# Fitting an antibody to the helices and loops of a Rothia DUF2218 protein

The surface this antibody covers is a mix of helices, loops and a short stretch of strand. Lysine, arginine and histidine side chains are prominent, with a few greasy residues among them. The target is a DUF2218 domain-containing protein from Rothia, and the binder is an Fv, a pair of heavy and light variable domains. Every structure and binding outcome here is a prediction from a modelled interface, not a measurement.

Target sequence: MSDYPAPETLHHTSRAVVETSRPQRYVKQMVSHMGRKIPIEQIPGGHRLTFNRDNVFRGYADLLVDDAQDDAARLLLLAYGTDAQNLTAVERALGNHLERFGEREGLKVNFS

Starting heavy and light chains: VH: QVQLVQSGAEVKKPGSSVKVSCKASGYTYTGPYIHWVRQAPGQGLEWMGWINLDDGNTQYNEKFKGRVTITADKSTSTAYMELSSLRSEDTAVYYCARSRQDGDYWGQGTTVTVSS VL: DIQMTQSPSSLSASVGDRVTITCKASQNIRQFVAWYQQKPGKAPKSLISSDGYLASGVPSRFSGSGSGTDFTLTISSLQPEDFATYFCQQDYDDYLTFGQGTKVEIK

Backbone model:
């Protein structure tokens, strides 16, 4: 069992919604690549990445798939940080990887 | 502190096998992968493969496929690399490494000398 | 297969010099490059991770730049302890591919 803080205790959060016909494929690519360096656990609807730097917990990312409608499939990225700077770092990690994998589809990731 | 401690130096004859261990200790926010990299005298770094400690999945450099086997014991956080059918050109320092977001941790290296 | 080509293979420089080492990828790898330092008889040490962060304990005189195919490691003011061999490494695919290395010698 992890000793990480519960995600609901983190107050610096943001989200990005990415519309794509391939949300499961991109989640698999992100988990496979980012999981080489970052602990990943399975959660309902997707995966949770745990971020740290200099041996200090920095935040989480949740990668969730919403494909209830075929023509409105989407990948939901939830970002959590222990402070605003760490939140930005999580957002950059998620955005850089998804835009890399979705380059041919022209994916852009905007957090709010 | 995170440490990767490798087994000691080995002297081997051509045609034999060597098995090097790599034990991870200390607290760390790392991914589950352990990599094996070797360096022949005066040469650069050559990646051999990795193992995922959580599920046991492996990936090998095709150059070594068929001669290298990477295994792990998750309960002891120990990875093993076995190289078979040794040749003199396998003389090298063998390193294990474990990745983190802010840089990698490397073992101290294990010198394997293959000579007749 | 992604190839990483470093240049130069070696260089000599004086303490205080600005040193640059380049690394060229055989295909676009965006910004996914890491840099390592290795001193004689020692394991490699991370300098700059593929996420763009200086590794723990690495002095700020080290910096990385570039994207796409062309990458540069810069040492802004060379110190005597920077005598070492430097490697780039791509972190774009599932393989780890290292450059051939650049040996930095202090005059």
């Amino acid at each position: 069992m992890s000793d990480y803080p519960a995600p609901e205790t983190l107050h610096h959060t943001s989200r990005a919604v990415v519309e794509t016909s391939r949300p499961q494929r991109y989640v698999k690519q992100m988990v496979s690549h980012m999981g080489r360096k970052i602990p990943i656990e399975q959660i309902p609807g997707g995966h949770r990445l745990t971020f740290n730097r200099d041996n200090v917990f920095r935040g989480y990312a949740d990668l969730l798939v919403d494909d209830a409608q075929d023509d409105a499939a989407r990948l939901l990225l939830l970002a959590y940080g222990t402070d605003a700077q760490n939140l930005t770092a999580v957002e950059r990690a998620l955005g850089n990887h998804l835009e890399r994998f979705g380059e041919r589809e022209g994916l852009k990731v905007n957090f709010s | 502190q995170v440490q990767l401690v490798q087994s000691g130096a080995e002297v081997k004859k051509p045609g034999s096998s060597v098995k090097v261990s790599c034990k991870a200790s200390g607290y760390t926010y790392t991914g589950p992968y352990i990599h094996w990299v070797r360096q022949a005298p005066g040469q650069g770094l050559e990646w051999m493969g990795w193992i995922n400690l959580d599920d046991g999945n492996t990936q090998y450099n095709e150059k070594f496929k068929g001669r290298v086997t990477i295994t792990a014991d998750k309960s002891t956080s120990t990875a093993y690399m076995e190289l078979s059918s040794l040749r003199s050109e396998d003389t090298a320092v063998y390193y294990c490494a474990r990745s983190r977001q802010d840089g990698d941790y490397w073992g101290q290296g294990t010198t394997v000398t293959v000579s007749s | 297969d992604i190839q990483m080509t470093q240049s130069p293979s070696s260089l000599s420089a004086s303490v205080g010099d600005r040193v640059t080492i380049t690394c060229k990828a055989s295909q676009n790898i965006r910004q996914f490059v890491a840099w390592y330092q290795q001193k004689p008889g020692k394991a490699p040490k991370s300098l700059i991770s593929s996420d763009g962060y200086l590794a723990s304990g690495v002095p700020s005189r080290f910096s990385g730049s570039g994207s796409g195919t062309d990458f540069t490691l810069t040492i802004s003011s060379l110190q005597p302890e920077d005598f070492a061999t430097y490697f780039c490494q791509q972190d774009y695919d599932d393989y780890l591919t290292f450059g051939q290395g650049t040996k930095v010698e202090i005059k």

Residues are numbered sequentially along each chain, not by an antibody scheme. Each step mutates the incumbent, the best design so far, and is compared with it.

## The light chain and the basic side chains

The first step, light Asp91→Trp in CDR-L3, gives a poorer predicted binder. The aspartate forms salt bridges with target Arg36 and Lys37, and its backbone hydrogen-bonds to target His33. With tryptophan, the model cannot place the antibody reliably. A bulky, neutral ring is probably a poor substitute for an acid between positive charges.

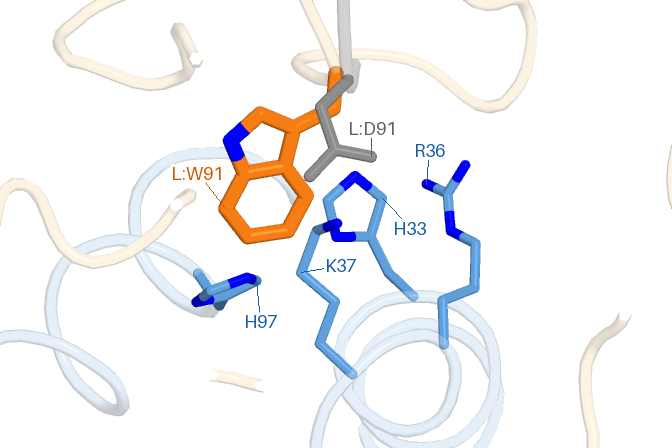
Light Asp91→Trp, with the old side chain in gray, the new one in orange, and target His33, Arg36, Lys37 and His97 in blue. These views use one predicted model apiece and draw its polar contacts as dashes; only those that persist from model to model count as bonds in the text.

Light Tyr53→Arg, in CDR-L2, leaves computed binding about level. The tyrosine rests against target Arg53. The arginine does too, adding a backbone hydrogen bond but bringing like charges together. Heavy Gln101, light Ser49 and light Asp51 also gain polar contacts with that target residue, so gains and repulsion may cancel. The incumbent stays.

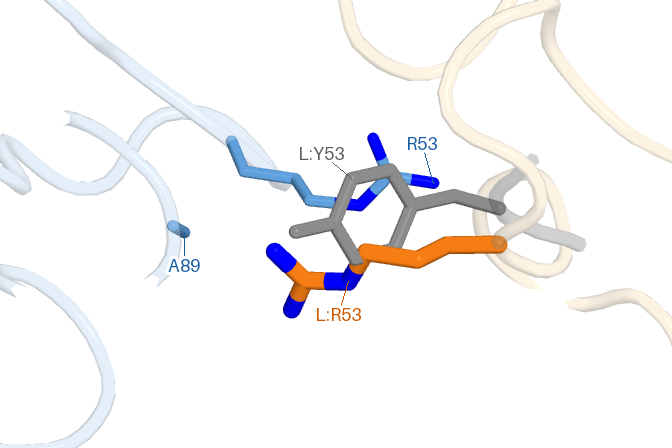
Light Tyr53→Arg beside target Arg53 and Ala89.

Heavy Thr30→Ser, heavy Gly31→Glu and light Gln31→Trp together come out far behind in the prediction. Heavy Gly31 shares a backbone hydrogen bond with target Lys37, while heavy Thr30 grazes target Lys37 and Pro39 and light Gln31 grazes target Asn96. The mutant has no dependable placement. Either larger side chain could crowd the interface, but the blame cannot be assigned.

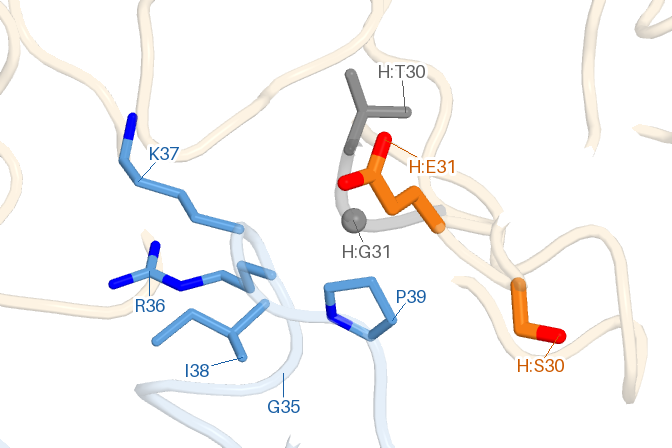
Heavy Gly31→Glu and Thr30→Ser beside the target stretch from Gly35 to Pro39.

With light Tyr92→Ser, the prediction hardly moves, and tyrosine is retained. Its ring lies against target Arg100, which also hydrogen-bonds to its backbone. Serine only brushes target His33 and Arg100, but the backbone of light Asn28 picks up a hydrogen bond to that arginine, perhaps making up the loss.

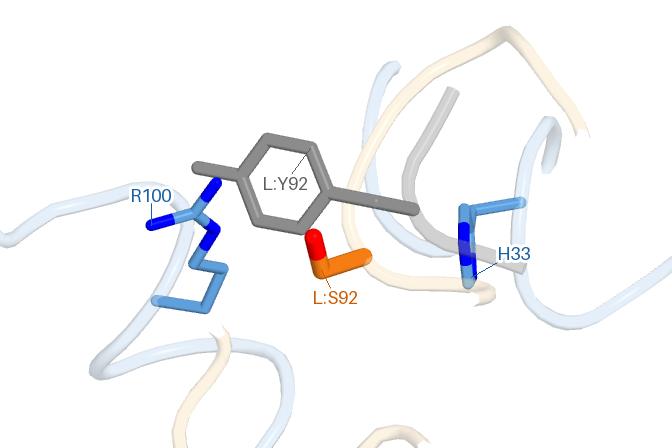
Light Tyr92→Ser with target His33 and Arg100.

## Around CDR-H3 and the light chain aromatics

The next step combines heavy Asp102→Thr, heavy Tyr105→Phe and light Tyr53→Glu, and the modelled interface deteriorates. Heavy Asp102 and light Tyr53 both lean on target Arg53. The aspartate also hydrogen-bonds to the backbone of target Asp54, despite their like charges, and heavy Tyr105 skims target Asn55. No trustworthy complex emerges. Easing one repulsion and offering an acid to an arginine sounds attractive, but disturbing both partners of target Arg53 may cost more.

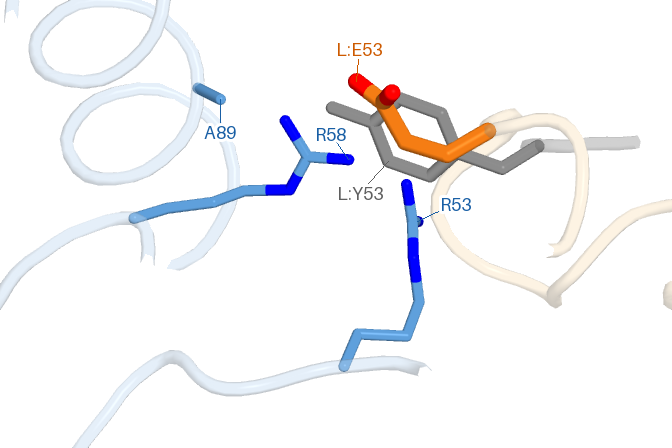
Light Tyr53→Glu near target Arg53, Arg58 and Ala89.

Heavy Ser99→Gly, in CDR-H3, scores about even with the incumbent and is not adopted. Serine sits against target Lys37, whereas glycine makes only glancing contact with it and target Arg36. The lysine loses light Ser50 and Asp91 as partners and pairs with heavy Asp104 instead. Heavy Pro32 also meets target Gly35, and the heavy Gln101 backbone bonds to target Arg53. This looks like an even trade in which the lysine still has an acid.

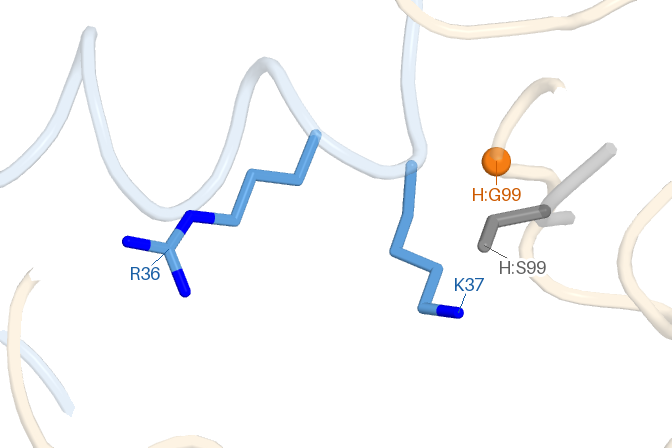
Heavy Ser99→Gly next to target Arg36 and Lys37.

Computed binding goes down with light Phe32→Tyr in CDR-L1. The phenylalanine nestles among target His33, His97 and Arg100, and the tyrosine version yields no reliable binding geometry. The only addition is a hydroxyl, which suggests that this spot lacks either room or a hydrogen-bonding partner for it.

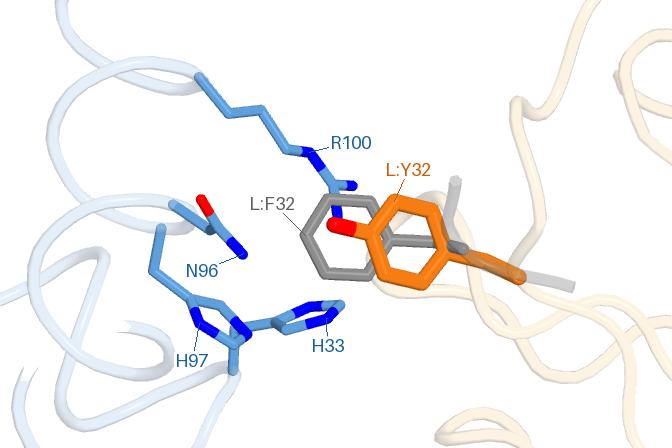
Light Phe32→Tyr among target His33, Asn96, His97 and Arg100.

## The rim of the interface

Light Asp94→Glu, in CDR-L3, makes no real difference to the prediction. Both acids sit at the fringe of target Arg36. The extra methylene keeps the charge and adds no contact, and the incumbent stands.

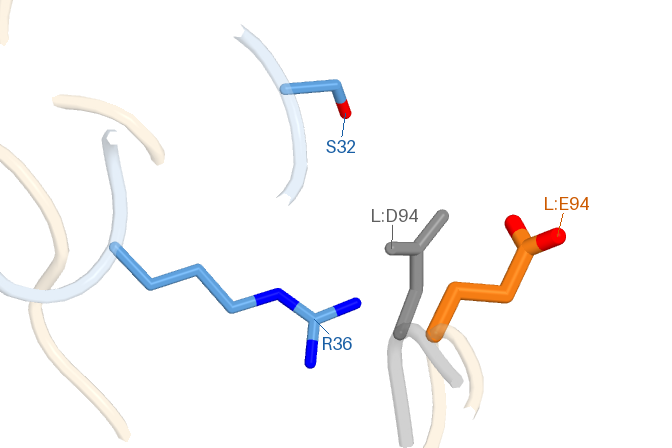
Light Asp94→Glu near target Ser32 and Arg36.

Heavy Tyr105→Ala scores below the incumbent. The tyrosine has only a faint contact with target Asn55, yet without it the antibody's position becomes uncertain. So little contact does not explain the loss, though the ring may help support CDR-H3.

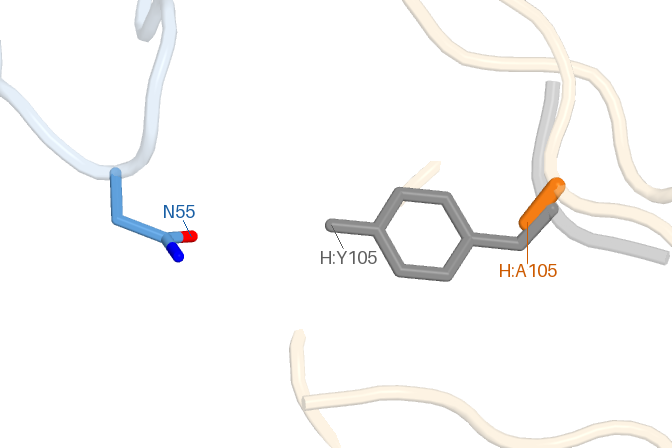
Heavy Tyr105→Ala with target Asn55.

After heavy Tyr27→Trp, in CDR-H1, predicted binding is essentially unchanged. Neither ring makes lasting contact with the target, so the larger one has nothing evident to offer and is left out.

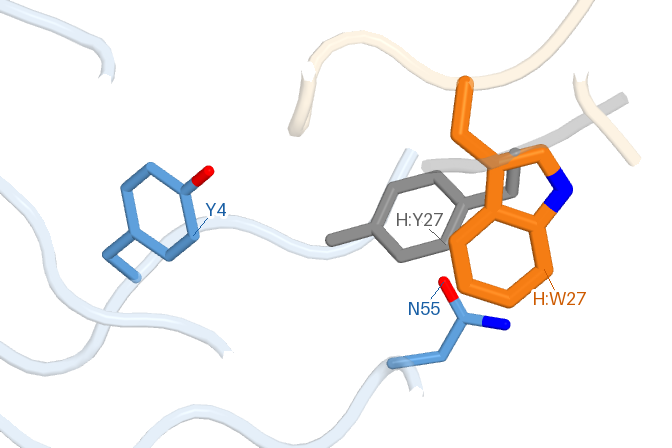
Heavy Tyr27→Trp, shown with target Tyr4 and Asn55.

Light Asp94→Asn comes out behind in the prediction. The aspartate only grazes target Arg36, but its neutral counterpart leaves the model unsure of the complex. Since glutamate is tolerated here, negative charge may matter even without a close salt bridge.

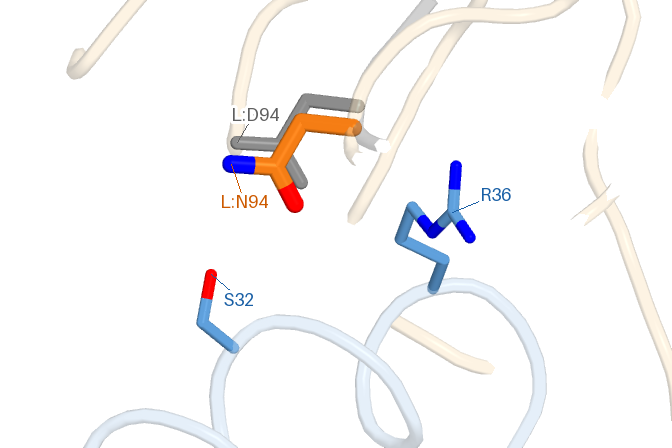
Light Asp94→Asn near target Ser32 and Arg36.

## CDR-H1 and the end of the target helix

Making heavy Thr30→Phe, heavy Arg100→Tyr and light Asp93→Gln at once produces a far poorer predicted binder. In the incumbent, heavy Thr30 brushes target Lys37 and Pro39, heavy Arg100 hydrogen-bonds to target Asn55, and the light Asp93 backbone bonds to target Arg36. The mutant settles into no convincing arrangement. Added bulk and the loss of an acid near the arginine are both plausible causes, and this step cannot separate them.

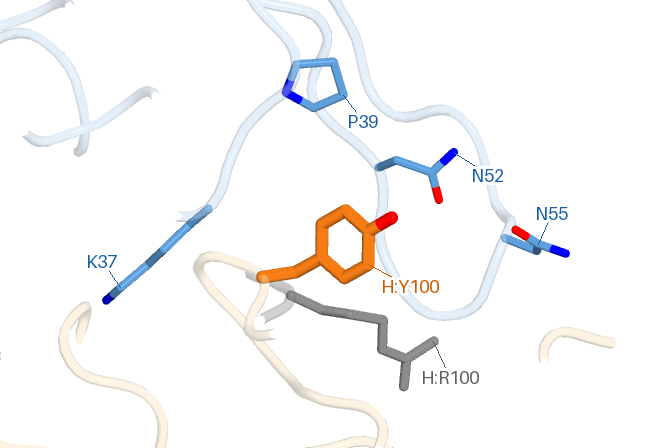
Heavy Arg100→Tyr with target Lys37, Pro39, Asn52 and Asn55.

Heavy Gly31→Thr scores above the incumbent and takes its place. Glycine offers just its backbone hydrogen bond to target Lys37. Threonine fits against target Gly35, Arg36, Lys37, Ile38 and Pro39, where a helix gives way to a loop, and hydrogen-bonds to the backbone of target Arg36. Helix ends expose backbone groups, and a short side chain with both a hydroxyl and a methyl seems well suited to bonding there while filling space.

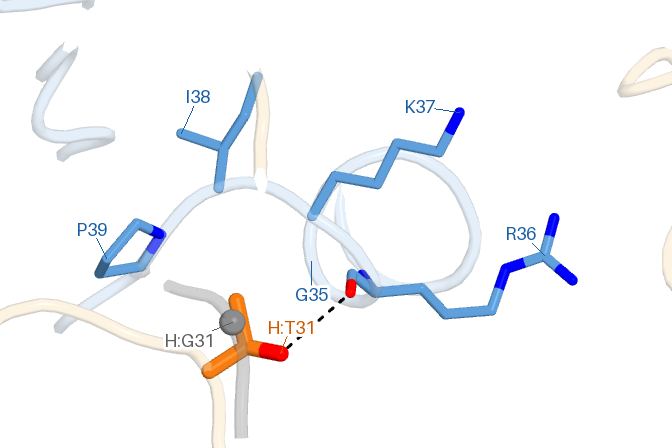
Heavy Gly31→Thr beside target Gly35, Arg36, Lys37, Ile38 and Pro39.

On this new background, heavy Thr31→Asp, heavy Tyr33→Phe and light Tyr53→Leu send computed binding sharply down. They replace the threonine at the helix end, the tyrosine lying on target Gly35 and Arg36, and the tyrosine against target Arg53. The resulting complex is too uncertain to read. An acid could be repelled by backbone carbonyls at the helix end, although the other mutations may contribute.

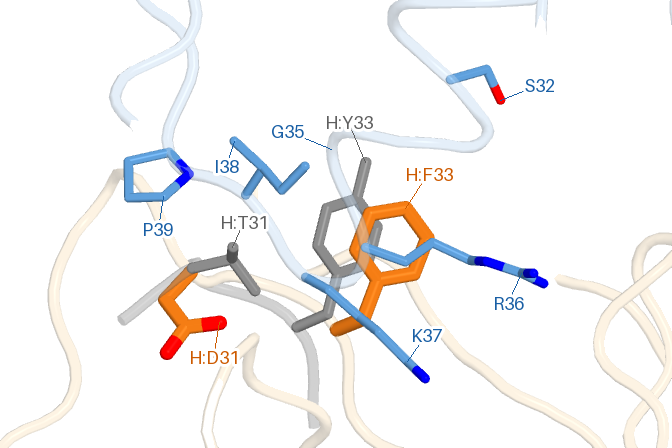
Heavy Thr31→Asp and Tyr33→Phe with target Ser32 and the stretch from Gly35 to Pro39.

## The flanks and centre of the site

With heavy Tyr29→Phe, heavy Arg100→Asp and light Arg30→Leu, the modelled interface deteriorates badly. In the current incumbent, heavy Tyr29 contacts target Tyr4, and heavy Arg100 just skims target Lys37, Asp54 and Asn55. Light Arg30 lies along target Glu99 and Arg100, forming a salt bridge with the glutamate. The model finds no secure placement for the mutant. Leucine cannot keep that bridge, and the new aspartate could repel target Asp54, but neither effect is isolated.

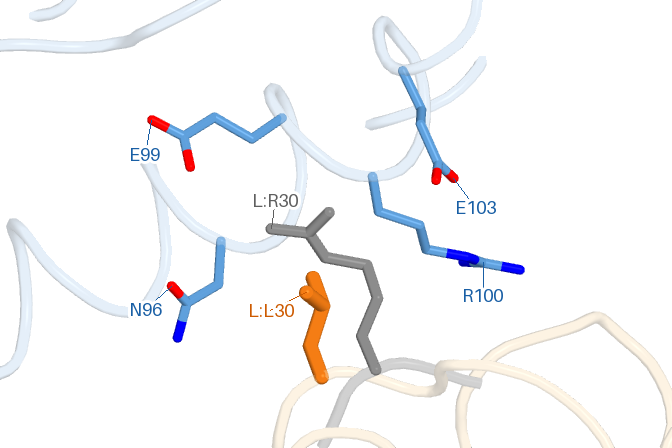
Light Arg30→Leu beside target Asn96, Glu99, Arg100 and Glu103.

Heavy Gln101→Leu, in CDR-H3, is a far better predicted binder and becomes the incumbent. By now the glutamine lies against target Ile38 and Phe51, with a backbone hydrogen bond to target Lys37. Leucine keeps all of this and adds contact with target Arg53, including a hydrogen bond from its own backbone. The likely gain comes from covering a greasy patch with hydrocarbon instead of a polar amide.

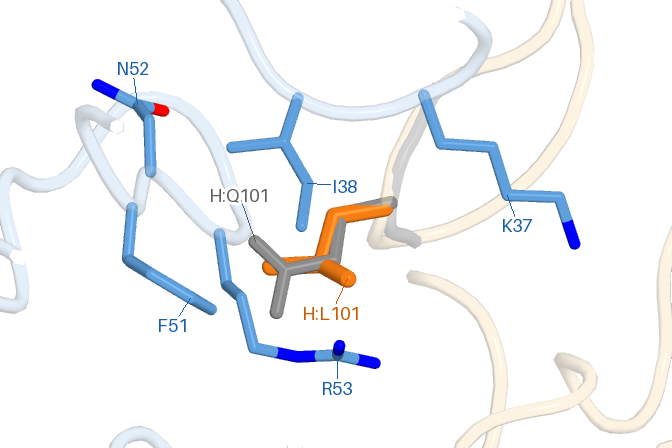
Heavy Gln101→Leu with target Lys37, Ile38, Phe51, Asn52 and Arg53.

Computed binding goes up with heavy Ser99→Gln, light Asp51→Phe and light Asp91→Glu, and all are carried forward. Heavy Gln99 stays against target Lys37, and light Glu91 preserves both the salt bridge to that lysine and the backbone bond to target His33. Light Phe51 gives up the aspartate's salt bridge with target Arg53 to lie among target Lys37, Ile38, Ala93 and His97. Light Phe32 gains contact with target His33, while the backbones of heavy Leu101 and light Leu54 lose their bonds to target Arg53. Extra nonpolar burial may outweigh the lost polar contacts, but the credit belongs to the group.

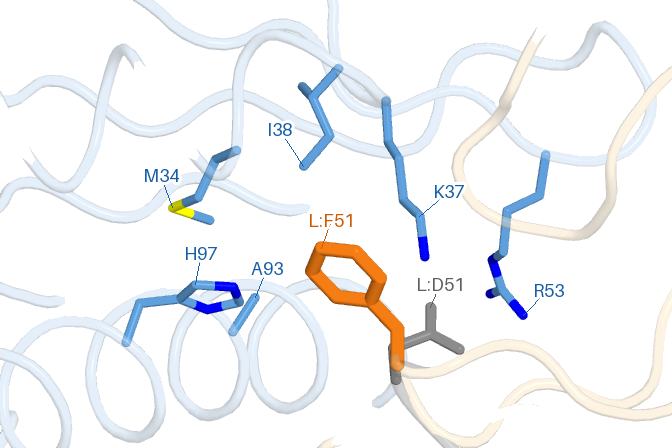
Light Asp51→Phe with target Met34, Lys37, Ile38, Arg53, Ala93 and His97.

Heavy Arg100→His comes out behind in the prediction, so arginine stays. It lightly touches target Lys37 and Asn55, and histidine is similarly marginal against target Lys37 and Asn52. Light Phe51 even gains contact with target Met34. These contacts do not account for the decline.

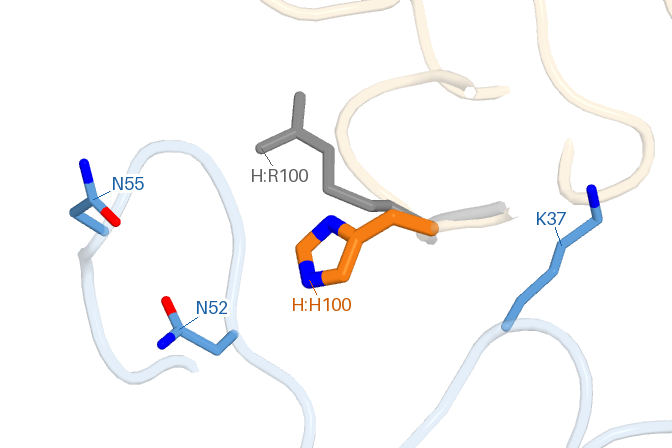
Heavy Arg100→His near target Lys37, Asn52 and Asn55.

## The whole interface

The best design carries heavy Gly31→Thr, Ser99→Gln and Gln101→Leu, with light Asp51→Phe and Asp91→Glu. It is a far better predicted binder than the starting antibody, and its interface is modelled with confidence.

Final heavy and light chains: VH: QVQLVQSGAEVKKPGSSVKVSCKASGYTYTTPYIHWVRQAPGQGLEWMGWINLDDGNTQYNEKFKGRVTITADKSTSTAYMELSSLRSEDTAVYYCARQRLDGDYWGQGTTVTVSS VL: DIQMTQSPSSLSASVGDRVTITCKASQNIRQFVAWYQQKPGKAPKSLISSFGYLASGVPSRFSGSGSGTDFTLTISSLQPEDFATYFCQQEYDDYLTFGQGTKVEIK

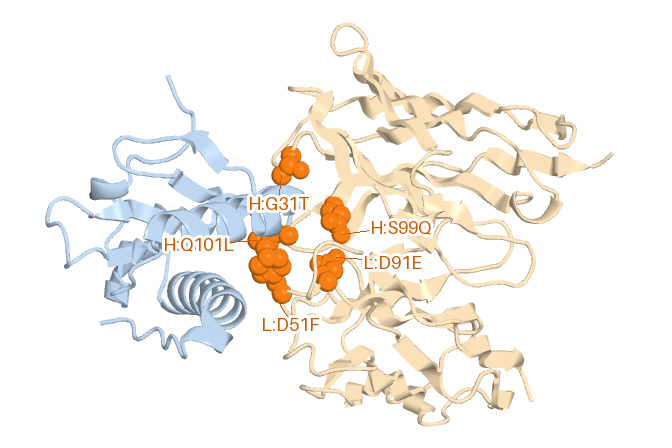
The final complex, with the target in pale blue, the binder in pale orange, and side chains that differ from the start as orange spheres.

The predictions favor a binder that surrounds target Lys37 and covers the nonpolar surface beside it. The clearest preferences are leucine at heavy 101, against target Ile38 and Phe51, and threonine at heavy 31, against the helix end. An acid at light 91 pairs with the lysine, and phenylalanine at light 32 fits between target His33, His97 and Arg100. Phenylalanine at light 51 extends the nonpolar cover, though it is supported only as part of a group.

Around this centre, the best model keeps tyrosines at heavy 29 and 33, light Arg30 paired with target Glu99 and Glu103, and heavy Asp102 beside target Arg53. The predictions also favor an acid at light 94, arginine over histidine at heavy 100, and tyrosine over alanine at heavy 105, despite their faint contacts. They argue against bulk in place of the light 91 acid, a hydroxyl on light Phe32, and neutralizing light Asp94.